The site posed a mixed chemical problem: nonpolar side chains that favor burial lay among acidic groups, histidines and loop backbone that need water or polar partners. It belongs to a bacterial Cupin 2 conserved barrel domain protein, paired here with a helical minibinder of 65 residues.

Target sequence: MIQLFNINEKFEKVSEYWSPKIAGELNGQYVKLVKAKGEMIWHSHDDEDELFMIFKGTFVMDFRDHSATVKAGDVLIVPRGVEHRPRTEGEEEVWLILFEPKATKHTGNIEHEMTKHEQDWI

Starting binder: MSEIKKEVLDFLEKAIQKGGFDSNTKRVLIMLYQKVKMSNYSDEELKALLEKFKKFVEAAKELMQ

The predicted pose of the binder on its target:
């Protein structure tokens, strides 16, 4: 199916921080949109590299030995195995675009089950 | 922060950092961590969530074999 969408319009529908929303899909991957404010937990991924494209605002990626400031229009690629901590500074939220592999059947089932049950929490 | 909230966050943090899970499972665990951290769940809700998260982690571990 041909997919055409406006990034700004999609972001206007995102209300939660650090909660990826799927905007599109290609080649077994999702195009995900994230609003970020504050800081995430330190983590790494041993099995895939990660791309972070900043659409709006200024993002900071902490690494154990340095930090990178990632501005609107910048792209940051974090190689697999590299520990990192995503964060923002100040009061301005940051709009991120991510490309991530689609969940496996098992992971997708667990994610779906937890998301439906977690939505009952709101 | 309540004692049960700390227990839930500590459980999830350990799973994220030391569980040996793949990226998809870690993303779910990180999302759950952030949601608990930023929420005001009651102690009763947090106790129920902890049991659910334990079951999720156990299921994910079985699939790693």
């Amino acid at each position: 199916m041909i997919q055409l969408f406006n990034i700004n319009e999609k972001f206007e529908k995102v209300s939660e921080y650090w909660s990826p929303k799927i905007a599109g899909e290609l080649n077994g991957q999702y195009v995900k949109l994230v609003k970020a404010k504050g800081e995430m937990i330190w983590h790494s991924h041993d099995d895939e590299d990660e791309l972070f494209m900043i659409f709006k605002g200024t993002f900071v990626m902490d690494f154990r030995d340095h930090s990178a400031t990632v501005k609107a229009g910048d792209v940051l690629i974090v190689p697999r195995g590299v520990e990192h901590r995503p964060r923002t500074e100040g009061e301005e939220e940051v709009w991120l675009i991510l490309f991530e592999p689609k969940a496996t059947k098992h992971t997708g089932n667990i994610e779906h089950e937890m998301t439906k049950h977690e939505q009952d929490w709101i | 922060m309540s004692e049960i909230k700390k227990e839930v966050l500590d459980f999830l943090e350990k799973a994220i950092q030391k569980g040996g899970f793949d990226s998809n499972t870690k993303r779910v665990l990180i999302m759950l961590y952030q949601k608990v951290k930023m929420s005001n769940y009651s102690d009763e809700e947090l106790k129920a969530l902890l049991e659910k998260f334990k079951k999720f982690v156990e299921a994910a571990k079985e699939l790693m074999q």

All structures and outcomes were computed, and none was confirmed by experiment. Each trial was compared with the parent, the best design up to that point.

## Trial 1: Q34M

The Q34M form of the binder was predicted to grip the target more tightly. On helix 2, glutamine had rested against target M40; methionine kept that contact and added target W18, plausibly because a flexible, nonpolar chain suits both neighbors. Binder K37 also gained a hydrogen bond to the target's E39 backbone. Q34M was carried forward.

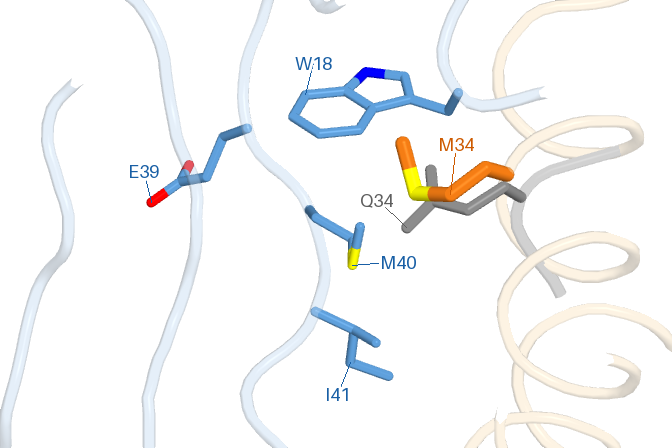
Q34M beside target W18, M40 and I41, with the old side chain gray, the new one orange and target residues blue. Here and below, any dashes link polar atoms that lie close in one sampled model; the text goes by what most predictions agree on, which may be fewer bonds.

## Trial 2: M38D/K52L

Once M38D/K52L was in the sequence, predicted affinity was lower, and the parent stayed. Binder M38 on helix 2 had lain against target Y17 and W18, whereas aspartate only grazed W18. On helix 3, leucine loosened lysine's contact with target M114. Either loss of packing could have been responsible.

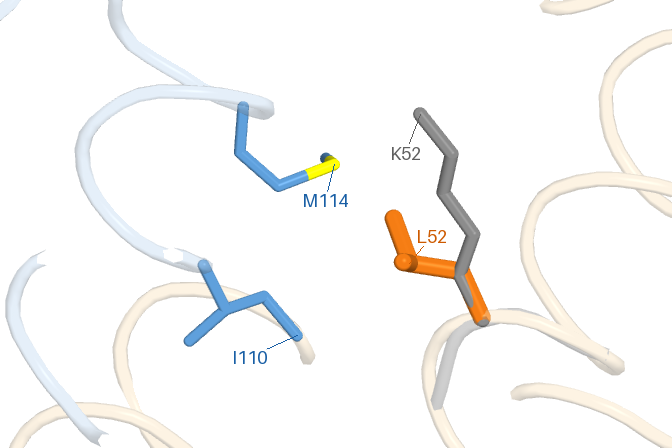
K52L near target I110 and M114, with the old binder laid onto the new pose.

## Trial 3: I16W/L32H

Change: I16W/L32H. Modelled effect on the binder's hold: far looser. In the parent, which was retained, I16 on helix 1 met target I41 and L32 on helix 2 brushed target T115. The variant could not be placed reliably, so crowding by tryptophan remained conjecture.

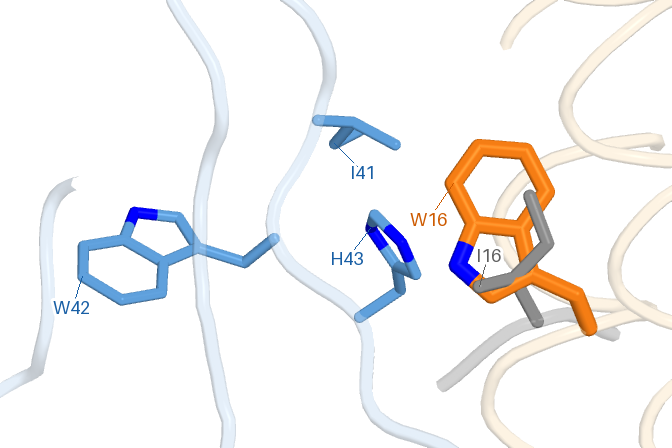
I16W with target I41, W42 and H43.

## Trial 4: T25Q/K26Q

The T25Q/K26Q form gripped far less tightly in the model and was dropped. On helix 2, position 25 traded a faint contact with target T107 for one with E111. Binder Q26 kept lysine's hydrogen bond to the target's S44 backbone, but both it and binder S23 lost contact with target H45, a possible source of the decline.

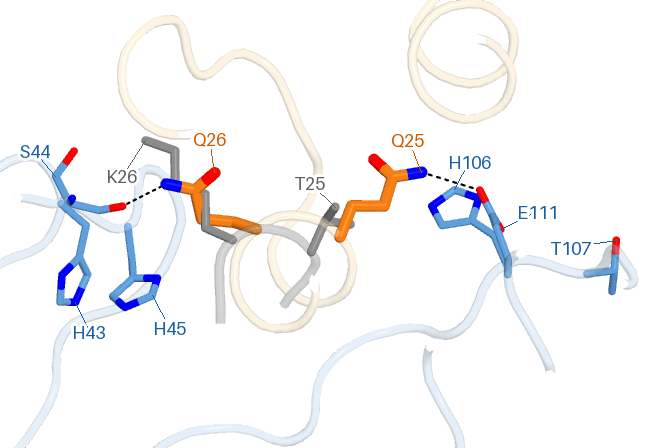
T25Q/K26Q near target S44, H45, T107 and E111.

## Trial 5: F53I

With F53I in the sequence, computed affinity was essentially unchanged, so the parent stood. Both side chains at this helix 3 position only skimmed target M114, suggesting that the phenylalanine ring had contributed little to the interface.

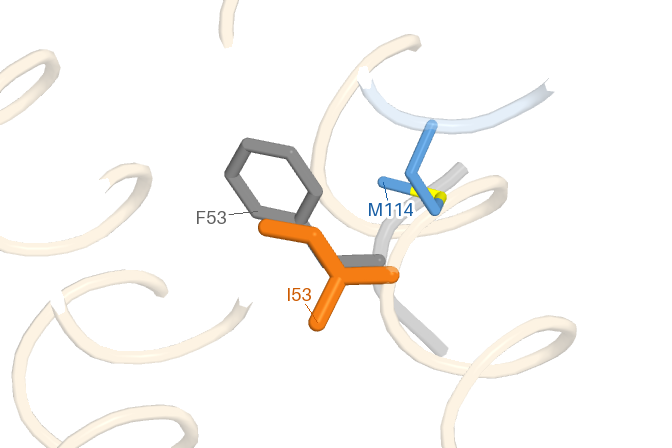
F53I beside target M114.

## Trial 6: K52R

Change: K52R. Predicted effect on the hold: neither clearly tighter nor looser. Arginine preserved the positive charge but exchanged packing against target M114 for glancing contacts with E113, M114 and K116. Lysine was retained.

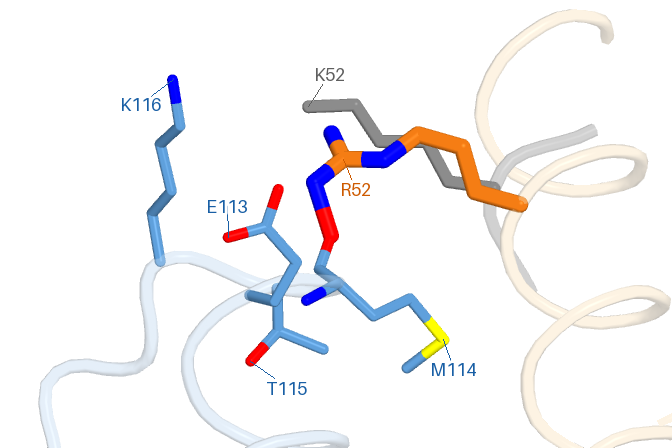
K52R near target E113, M114 and K116.

## Trial 7: D22H/R27P

The D22H/R27P form was predicted to grip far less tightly and was discarded. The binder's loop residue D22 had sat near the like-charged target D47, while R27 on helix 2 had formed salt bridges with target E48, E50 and E100. Proline cannot make those bridges and tends to disrupt helices, but no dependable structure emerged to support that explanation.

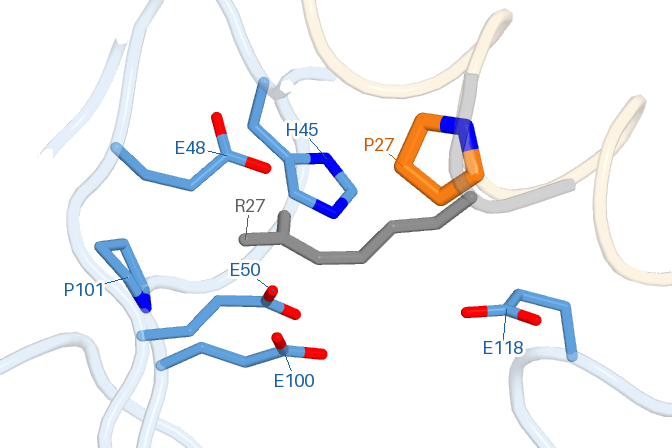
R27P with target E48, E50 and E100.

## Trial 8: N24K/V28Y

Once N24K/V28Y was in helix 2, expected affinity was lower, and neither substitution was kept. Position 24 shifted from target A103 to T104, and position 28 from target E111 to E113, M114 and H117. Binder M31, K52 and L63 lost contacts, so the larger side chains may have displaced packing elsewhere.

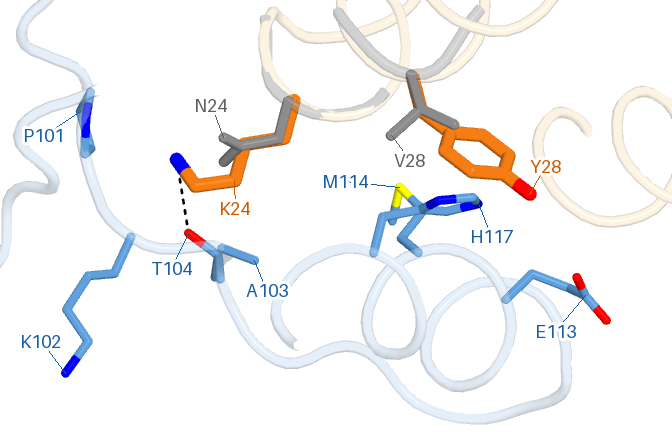
N24K/V28Y among target A103, T104, E113, M114 and H117.

## Trial 9: M34Q/A60V

Change: M34Q/A60V. Computed effect on the hold: far looser, leaving the parent in place. Glutamine still met target W18 and M40, and valine on helix 3 reached target I110 where alanine had lacked a steady partner. However, binder K26 lost target H45 and binder M31 lost target P20. The local contacts did not explain so large a decline.

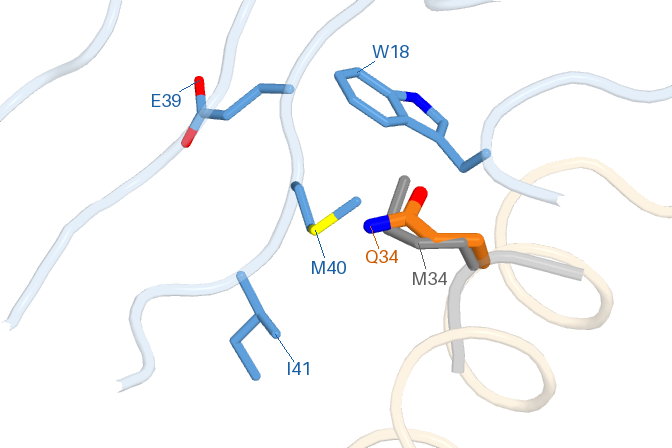
M34Q beside target W18 and M40.

## Trial 10: M34R/F56Y

The M34R/F56Y form gripped far less tightly in the prediction and was set aside. Binder M34 had contacted target W18 and M40, and F56 on helix 3 had covered target I110 and M114. A charge at position 34 may have suited its nonpolar neighbors poorly, though the variant's placement was too uncertain to tell.

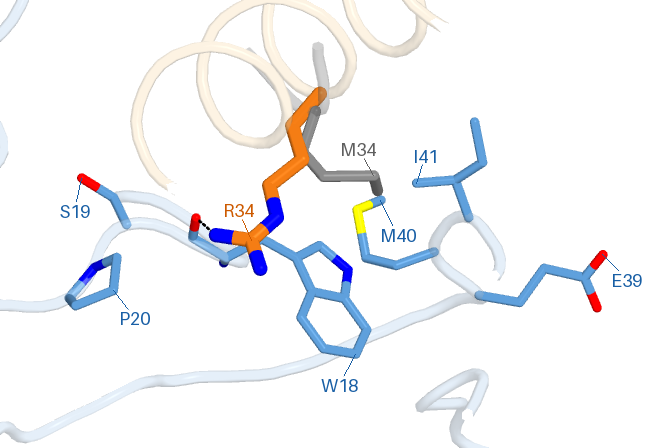
M34R with target W18, P20 and M40.

## Trial 11: R27P/F56Y

With R27P/F56Y in the sequence, modelled affinity was lower, and the parent remained. Proline gave up arginine's salt bridges and scarcely reached target H45 and E118; binder S23 and K26 also lost H45. Tyrosine preserved the contacts with target I110 and M114 and added E111, making proline the likelier cause, although it was never tested alone.

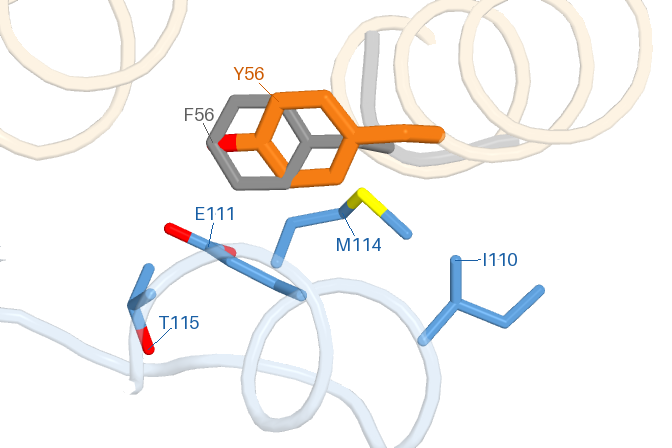
F56Y near target I110, E111 and M114.

## Trial 12: D22L/F56W

Change: D22L/F56W. Predicted effect on the hold: about the same, so neither was adopted. Leucine replaced a like-charge pairing with packing against target D47. Tryptophan kept target M114 but lost I110, and binder K52 came off M114. A gain and a loss may have cancelled.

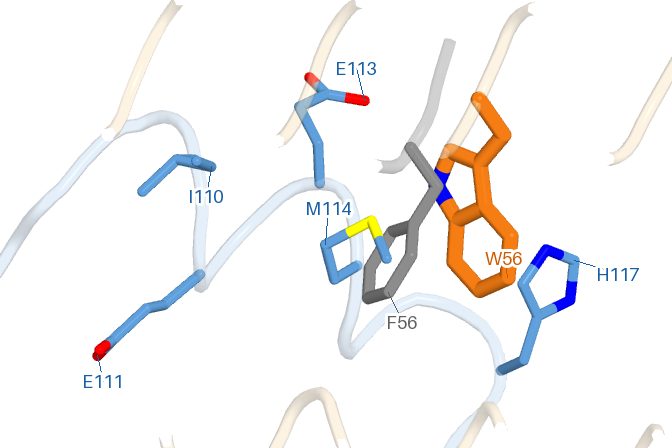
F56W near target I110 and M114.

## Trial 13: M38N

The M38N form was predicted to grip about as tightly and was not kept. Like aspartate earlier, asparagine reduced packing against target Y17 and W18 to a light touch on W18. That packing therefore seemed dispensable, pointing to aspartate's charge or K52L as the trouble in trial 2.

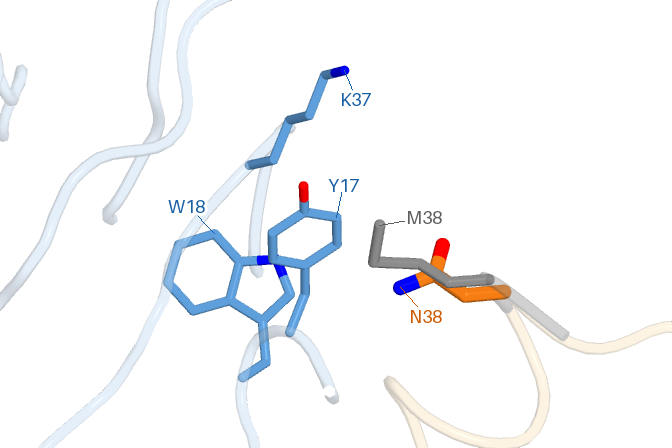
M38N beside target Y17 and W18.

## Trial 14: M34W

Once M34W was in the sequence, computed affinity was far lower, and methionine stayed. Tryptophan added target Y17 to W18 and M40, but binder I30, M31 and K37 lost their respective contacts with target I41, P20 and E39. The rigid ring was probably too bulky to let the rest of helix 2 settle.

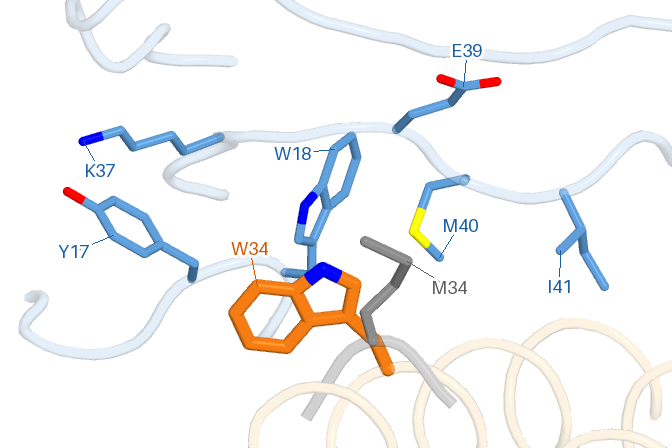
M34W among target Y17, W18, E39 and M40.

## Trial 15: I30L/F53Y

Change: I30L/F53Y. Modelled effect on the hold: tighter, making this the new parent. Leucine on helix 2 kept isoleucine's contacts with target M40, I41 and H43, while tyrosine settled against target M114, which phenylalanine had only skimmed. The binder's T25 backbone gained a hydrogen bond to target E111, and binder M31 reached target S19. Closer fit was plausible, but neither substitution could be credited alone.

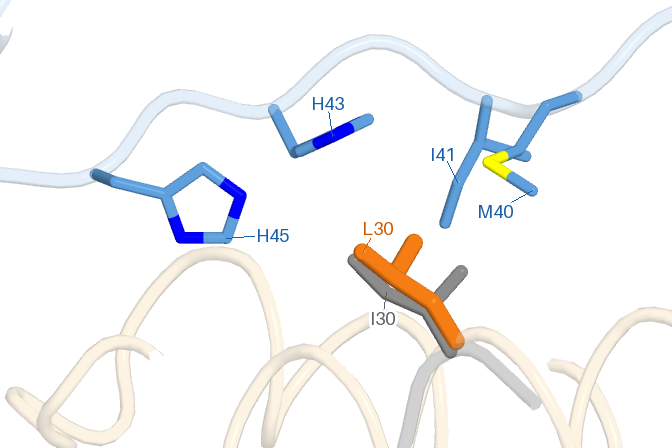
I30L beside target M40, I41 and H43.

## Trial 16: E13K/N24Q

The E13K/N24Q form was predicted to grip more tightly and became the parent. Position 13 on helix 1 stayed against target I41 despite its reversed charge. Binder Q24 kept asparagine's contact with target A103 and added hydrogen bonds to E111 and the backbone of T104 and K105, although binder T25 and V28 lost E111. Glutamine's longer reach may have helped, as might lysine's charge at a site rich in acidic residues.

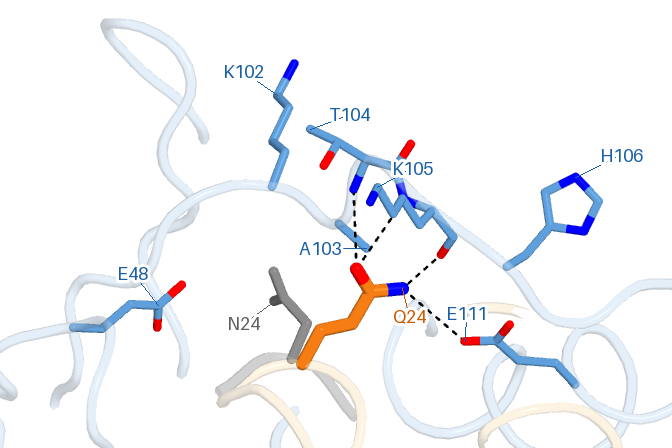
N24Q among target A103, T104, K105 and E111.

## Trial 17: Q17E/K35A

With Q17E/K35A in the sequence, predicted affinity was lower, and the parent stood. On helix 1, Q17 had hydrogen-bonded to the target's W42 backbone; glutamate made no lasting contact, perhaps because its charged side chain cannot donate a hydrogen bond. On helix 2, alanine removed lysine's marginal contact with target H117. Binder V28 and Y53 also came away from target M114.

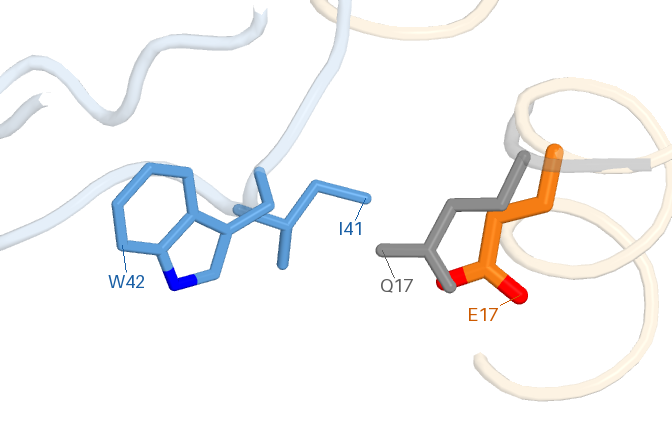
Q17E beside target I41 and W42.

## What the predictions favored

The best design came from trial 16. It carried E13K/N24Q/I30L/Q34M/F53Y and was predicted to bind far better than the start, with a confidently modelled interface.

Final binder: MSEIKKEVLDFLKKAIQKGGFDSQTKRVLLMLYMKVKMSNYSDEELKALLEKYKKFVEAAKELMQ

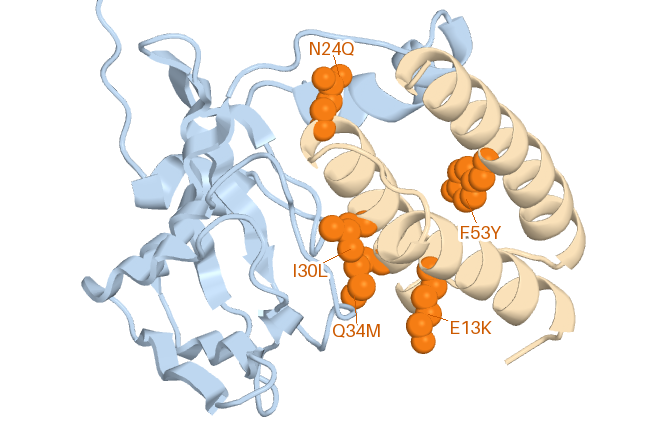
The final complex, with the target pale blue, the binder pale orange and side chains that differ from the start as orange spheres.

The predictions favored a binder whose helix 2 carried most of the interface, polar at one end and nonpolar farther along. At the polar end, S23, Q24 and K26 supplied hydrogen bonds around target H45 and T104, and R27 offered a positive charge to target E48 and E100. Beyond them, an aliphatic residue at 30 covered target M40, I41 and H43, and flexible methionine at 34 fitted against W18 and M40. On the flanks, helix 1 contributed nonpolar I16 against target I41 and hydrogen-bonding Q17 at W42, while helix 3 placed aromatic Y53 and F56 over the target's I110 and M114 patch.

The models tolerated M38N, K52R and F53I individually. They argued most directly against tryptophan at 34. Less certainly, because the substitutions came in pairs, they disfavored charge at 34, proline at 27, bulk at 16 or 28, an acid at 17, and changes that loosened the contacts with target H45.